Shaping a nanobody against a Dietzia nitrite reductase subunit

The nanobody covers a patch of strands and loops on the small subunit of Dietzia nitrite reductase (NAD(P)H), where acidic side chains and arginines lie among small nonpolar residues. All structures and binding effects described here are predicted by computation, and none is measured.

Target sequence: MGRRAPRRDRRLPGRRLIPGRGVAALLPDGRQVAVYKIDDDEVRALCNIDPVARAAVMSRGLVGDRAGEPAVISPIGKQAYALADGRGLDDPSHGLSVFPARVAADGTVFVATQPAVRHARVIAA

Starting nanobody: QVQLVESGGGLVQPGGSLRLSCAASGFTVRAYDMGWFRQDPGKEREFVAALFSVDGGTAYADSVKGRFTISRDNAKNTLYLQMNNPKPEDTAVYYCARLKSYFDEITTESVKYWGQGTQVTVSS

This is the structural model for those sequences.
């Protein structure tokens, strides 16, 4: 087992995701996440709040690639954030929380209700 | 085009050490979850180790915990498996893998891309 399993509390149909575009989803605790499709069976979920613009706009950002790394560019602040870990690629003092996410075999997208754990506590399968 | 090329396999004596390398091209290793699997003849591939992109966390199969270490070198875009104190039971073809989105258990269904494999033989 890799990362701690999400409780699978928020479901999205996978077929609603369009490559290069995000979808906003609301978690039970009121947080907004942006979910992006980066490959047929790979998704990324990050906080929807652009910390520079202080607005819930990241789901509307442009998904691209910076030097081989998938990234999203804020539609307002124009800053890029790495999709894998949320770090600011233009300004490292800003970052987005990352939420574990997966695509089930039937296309259903699951997003964890808590952001990824920063220290390495992992369980092998 | 994604490519994973393993190297460093060979013959090693029990109690020795061996380091496997996986040179990646077509993507940045730092940006993806990566893993090592191994396969005995006639059996299914089994999980050995994983390295997660979000926090650098790791996971290991119970059979290799404390003996094997997964790591990466971002400047060389290369994944490693350090095999310390190998046992005859570790004899296998070892495969580098780029993983799909996270699941609770890492299985062969978690793999998006495989390398071609490198043989490790632990003499008895």
């Amino acid at each position: 087992m890799g990362r701690r399993a999400p409780r699978r509390d928020r479901r999205l149909p996978g077929r609603r995701l369009i490559p290069g575009r995000g979808v906003a989803a609301l978690l039970p605790d009121g947080r907004q996440v942006a979910v992006y499709k980066i490959d047929d069976d790979e998704v990324r979920a990050l906080c929807n709040i652009d910390p520079v613009a202080r607005a819930a706009v990241m789901s509307r950002g442009l998904v691209g690639d910076r030097a081989g790394e998938p990234a999203v560019i804020s539609p307002i602040g124009k800053q890029a954030y790495a999709l894998a870990d949320g770090r600011g690629l233009d300004d490292p003092s800003h970052g987005l929380s990352v939420f574990p996410a997966r695509v089930a075999a039937d296309g259903t997208v699951f997003v964890a209700t808590q952001p990824a754990v920063r220290h390495a506590r992992v369980i092998a399968a | 085009q994604v490519q994973l090329v393993e190297s460093g396999g060979g013959l090693v004596q029990p109690g020795g050490s061996l380091r496997l390398s996986c040179a990646a091209s077509g993507f940045t290793v730092r940006a993806y979850d990566m893993g090592w699997f191994r396969q005995d003849p006639g059996k299914e591939r089994e999980f050995v180790a994983a390295l997660f992109s979000v926090d650098g966390g790791t996971a290991y199969a119970d059979s290799v915990k404390g003996r094997f270490t997964i790591s990466r070198d971002n400047a060389k875009n290369t994944l490693y498996l350090q095999m310390n104190n190998p046992k005859p039971e570790d004899t296998a073809v070892y495969y580098c893998a780029r993983l799909k989105s996270y699941f609770d258990e890492i299985t062969t269904e978690s793999v998006k891309y495989w390398g071609q494999g490198t043989q490790v033989t632990v003499s008895s």

Numbering runs sequentially along each chain, without an antibody scheme. Initially, the binder's R30 in CDR1 forms a salt bridge with target D85, while its R98 and K112 in CDR3 pair with the target's acidic D39, D41 and E42. Each mutant is built on and compared with the reference, the best design so far.

Q: How does R30Y+D104Y, spanning CDR1 and CDR3, fare?

A: It ranks far worse. R30 pairs with target D85, whereas D104 only grazes the target's N-terminus. Tyrosine cannot keep that salt bridge, a plausible cost, but the mutant has no reliable pose and either replacement could be responsible.

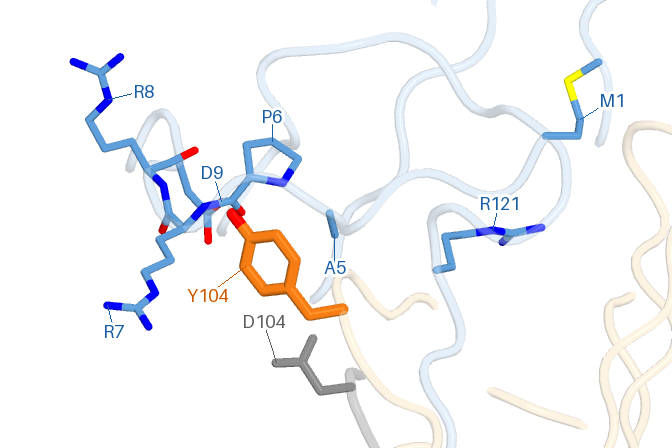
D104Y near target M1, A5 and P6, with the old side chain gray, the new one orange and target residues blue. Only one of the repeated predictions is pictured each time, with dashes for its possible hydrogen bonds; some don't hold up in repeat predictions, and the text doesn't count them.

Q: What happens with F52Y+S101D, in CDR2 and CDR3?

A: This mutant also ranks far worse. In the reference, F52 rests against target V122, and S101 hydrogen-bonds to the backbone of target V43. Aspartate might be repelled by the acidic patch nearby, though the mutant's placement is too uncertain to tell.

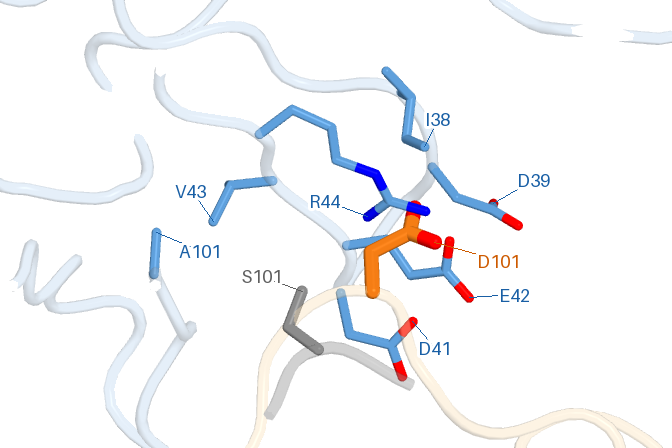
S101D laid onto the reference pose, near target D39, D41, E42 and V43.

Q: What does D104G+Y113R do in CDR3?

A: The ranking is about unchanged, and the reference stays. Both original residues only brush the target. G104 grazes target R3 and R113 finds no lasting partner, suggesting that neither position contributes much here. The pose shifts, bringing binder Y32 and S101 against target E42.

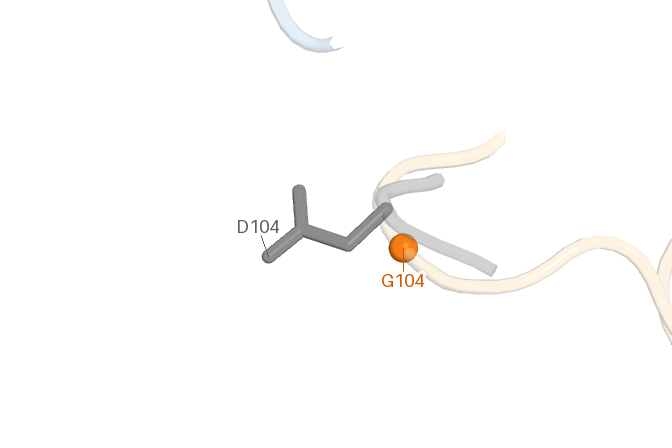
D104G with the old binder laid onto the new pose and no target residue close enough to draw.

Q: How does G57P in CDR2 compare?

A: It ranks worse. G57 has no steady partner on the target and the mutant cannot be placed confidently, so contacts offer no explanation. Proline may forbid a backbone shape that glycine allows.

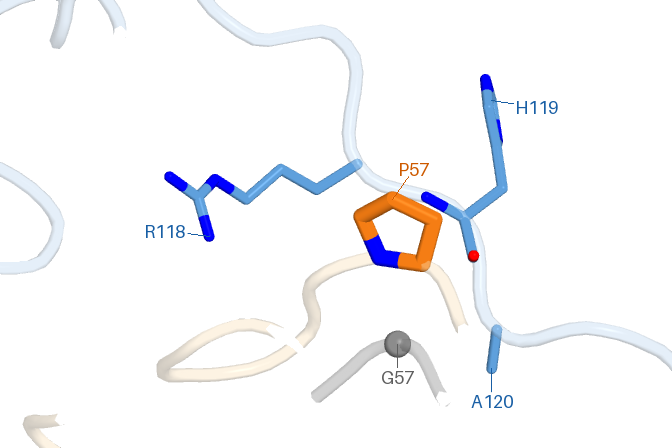
G57P near target R118, H119 and A120.

Q: What about V54A+F103Y, in CDR2 and CDR3?

A: The pair ranks worse. V54 lies against target V98 and A116, and F103 against target R102. Alanine removes nonpolar surface and tyrosine adds a hydroxyl, but their effects are not separated, and the new contacts are uncertain.

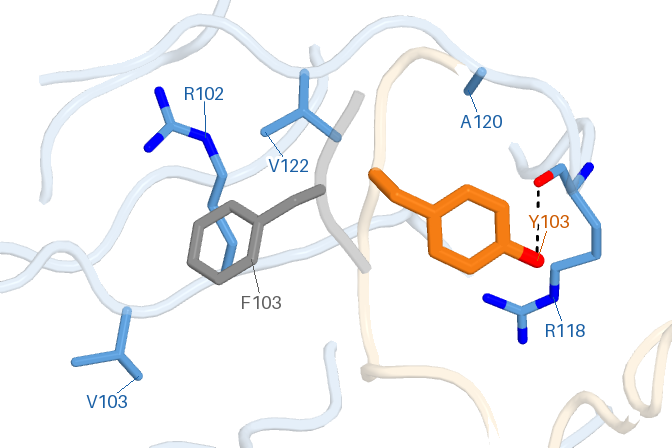
F103Y near target R102, R118 and V122.

Q: Where does A31S+D104E land?

A: It ranks worse than the reference. A31 in CDR1 touches target E69, while D104 sits at the fringe of the interface. Serine adds polarity and glutamate adds reach, but without a dependable pose the cause remains open.

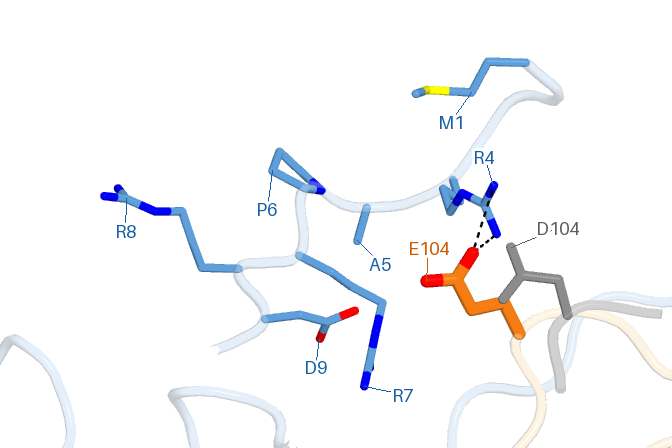
D104E beside target M1, A5, P6 and R7.

Q: What does F103L do on its own?

A: It ranks better and becomes the reference. Phenylalanine leans on target R102, whereas leucine also reaches target P100 and A101. A flexible, branched side chain seems to fit here more closely than a flat ring. Binder K100 and K112 also gain packing against target E42 and D41, respectively.

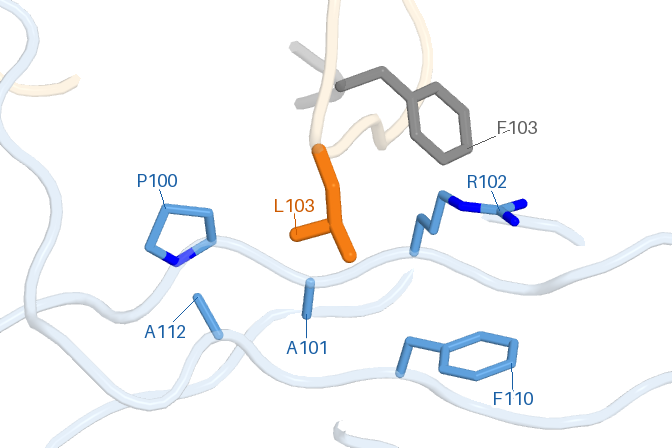
F103L with the old binder laid onto the new pose, near target P100, A101 and R102.

Q: How does CDR1 respond to Y32I+D33L?

A: The mutant ranks far worse. Y32 lies against target E42, while D33 has no stable target contact. No trustworthy pose emerges, so lost ring packing and a disturbed loop are both only possibilities.

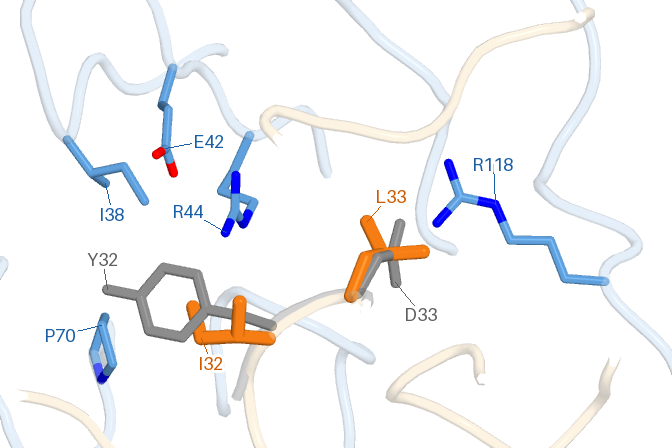
Y32I+D33L laid onto the reference pose, near target I38, E42 and R44.

Q: What follows from S101P+E105R in CDR3?

A: It ranks far worse. P101 touches target E42 and R44 but gives up serine's hydrogen bond to the target V43 backbone, a plausible penalty for a residue with no donor. Position 105 makes no steady contact before or after. The pose also shifts, pulling binder V54 off target V98 and A116.

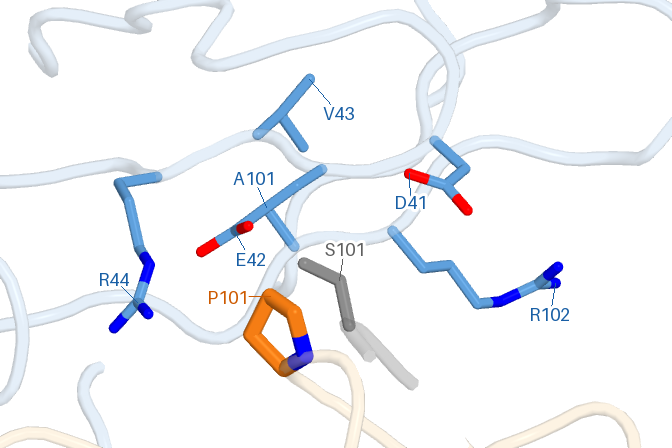
S101P among target E42, V43, R44 and R102.

Q: How does R30D+D55Y, in CDR1 and CDR2, turn out?

A: This pair ranks far worse. R30 pairs with target D85, and D55 rests against target R118. The replacements would set an acid beside D85 and remove one beside R118. Both look electrostatically unfavorable, though no reliable pose confirms it.

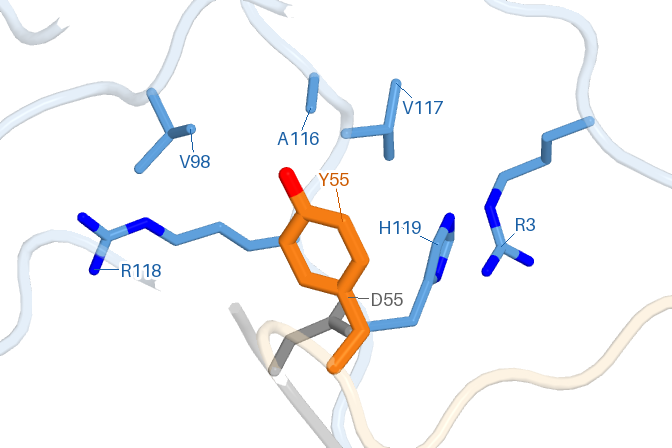
D55Y near target A116, V117, R118 and H119.

Q: And R30I+T58G, in the same loops?

A: It ranks worse. I30 merely grazes target A84, giving up the salt bridge to target D85 and the packing against R87. Position 58 has no lasting contact either way. The lost charge pair may matter, but the pose also moves, separating binder L103 from target P100.

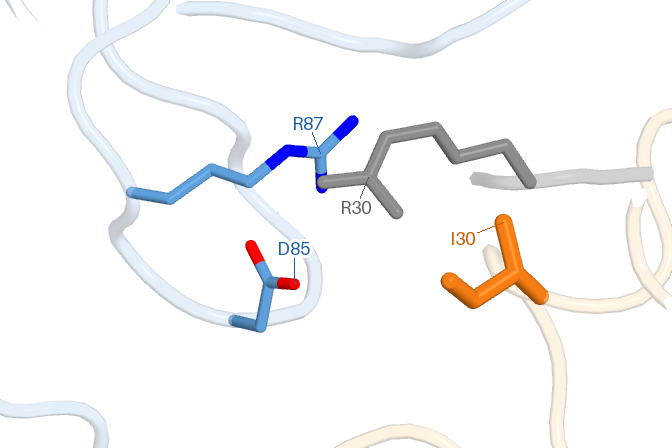
R30I beside target D85 and R87.

Q: What is the effect of V54A+L103P?

A: The mutant ranks better, and both replacements carry forward. A54 only skims target D85, V98 and A116, where valine sits snugly, and P103 leaves leucine's site. In the shifted pose, binder Y102 takes over target P100, D104 settles against target R102, and D55 moves from target R118 to H119. These new contacts may outweigh the losses, which include R30's salt bridge. V54A also appears in a worse-ranking pair, so it earns no separate credit.

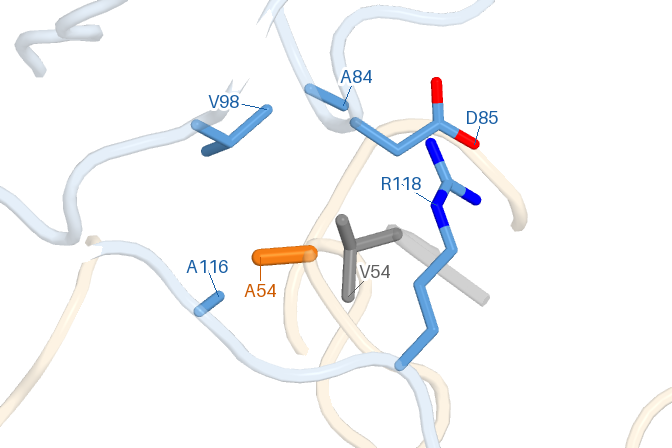
V54A near target A84, D85, V98 and A116.

Q: How does S53H+D104E, in CDR2 and CDR3, compare?

A: It ranks better and becomes the new reference. Where serine hardly reaches the target, H53 presses against target R44 and A84 and hydrogen-bonds to the A84 backbone. E104 keeps the salt bridge that D104 now makes with target R102, but drops the one with R7. The pose shifts, restoring binder R30's pairing with target D85 while R98 loses target E42. Histidine's size and polar ring are a likely source of the gain, although neither replacement is tested alone.

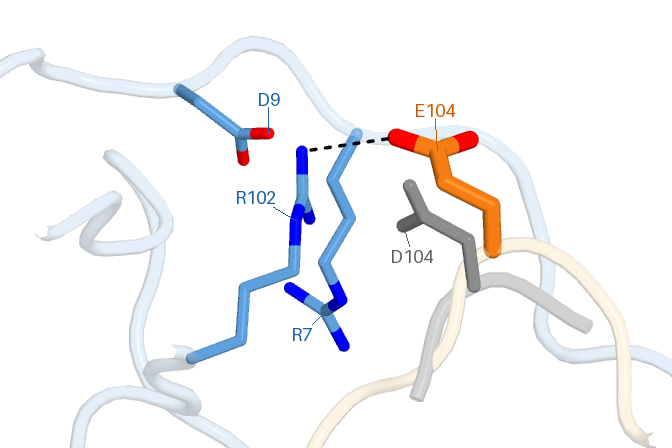
D104E near target R7, D9 and R102.

Q: What comes of R98S+Y102F in CDR3?

A: It ranks far worse. Short, uncharged S98 loses the salt bridge to target D39. F102 still lies against target P100, A101, R102 and A112, but lacks the hydroxyl and loses the hydrogen bond to target D9. Either polar contact could account for the drop, as could the accompanying shift in pose.

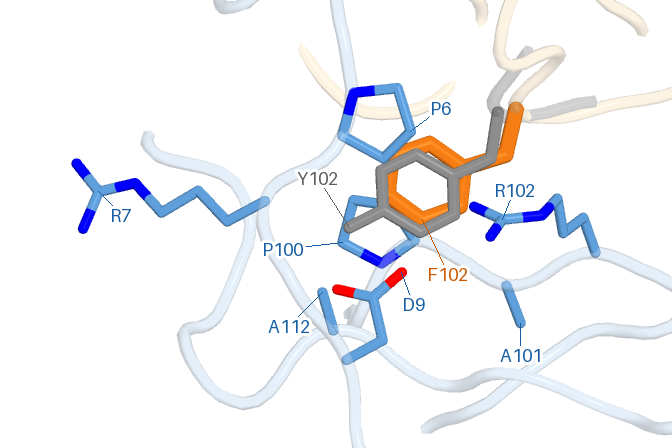
Y102F among target D9, P100, A101, R102 and A112.

Q: What does D33G do in CDR1?

A: This single replacement ranks far worse. Neither residue holds a steady target contact, so direct interactions do not explain it. The pose shifts, binder A54 leaves target V98, and S101 loses a hydrogen bond to target E42. D33 may support the binding loops from within, which would also fit the result for Y32I+D33L.

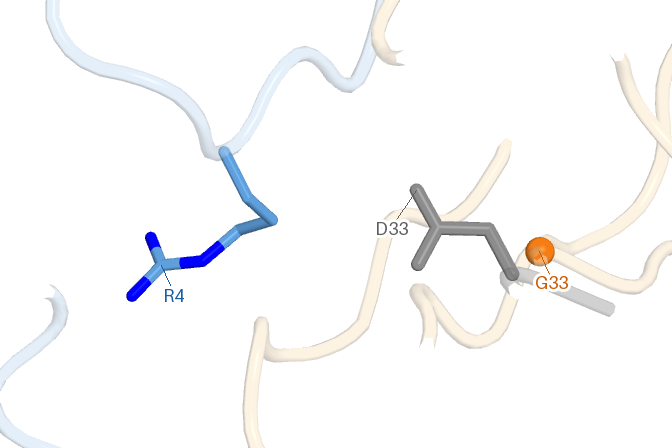
D33G with target R4.

The best design overall is S53H+V54A+F103P+D104E, which ranks far better than the start and has a confidently predicted interface.

Final nanobody: QVQLVESGGGLVQPGGSLRLSCAASGFTVRAYDMGWFRQDPGKEREFVAALFHADGGTAYADSVKGRFTISRDNAKNTLYLQMNNPKPEDTAVYYCARLKSYPEEITTESVKYWGQGTQVTVSS

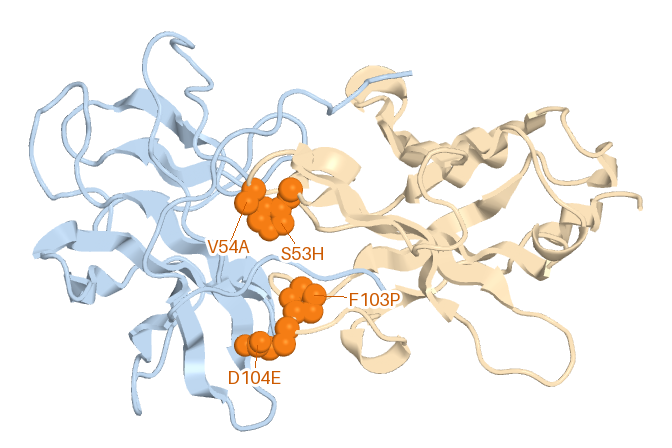
The whole final complex, with the target pale blue, the binder pale orange and side chains that differ from the start as orange spheres.

Against this target, the predictions favor complementary charges: binder R30 facing target D85, binder R98 and K112 at target D39 and D41, and an acid at binder position 104 facing target R102. They also favor side chains that can hydrogen-bond: histidine at 53 against target A84, serine at 101 beside target E42 and R44, and tyrosine at 102, which reaches target D9 while its ring covers P100 and A112. Alanine at 54 and proline at 103 are favored as a pair.

The predictions argue against proline at binder position 57 and against removing D33, even though neither position steadily touches the target. Replacing binder R30, R98, S101 or Y102 also looks unfavorable, though that evidence comes only from paired replacements.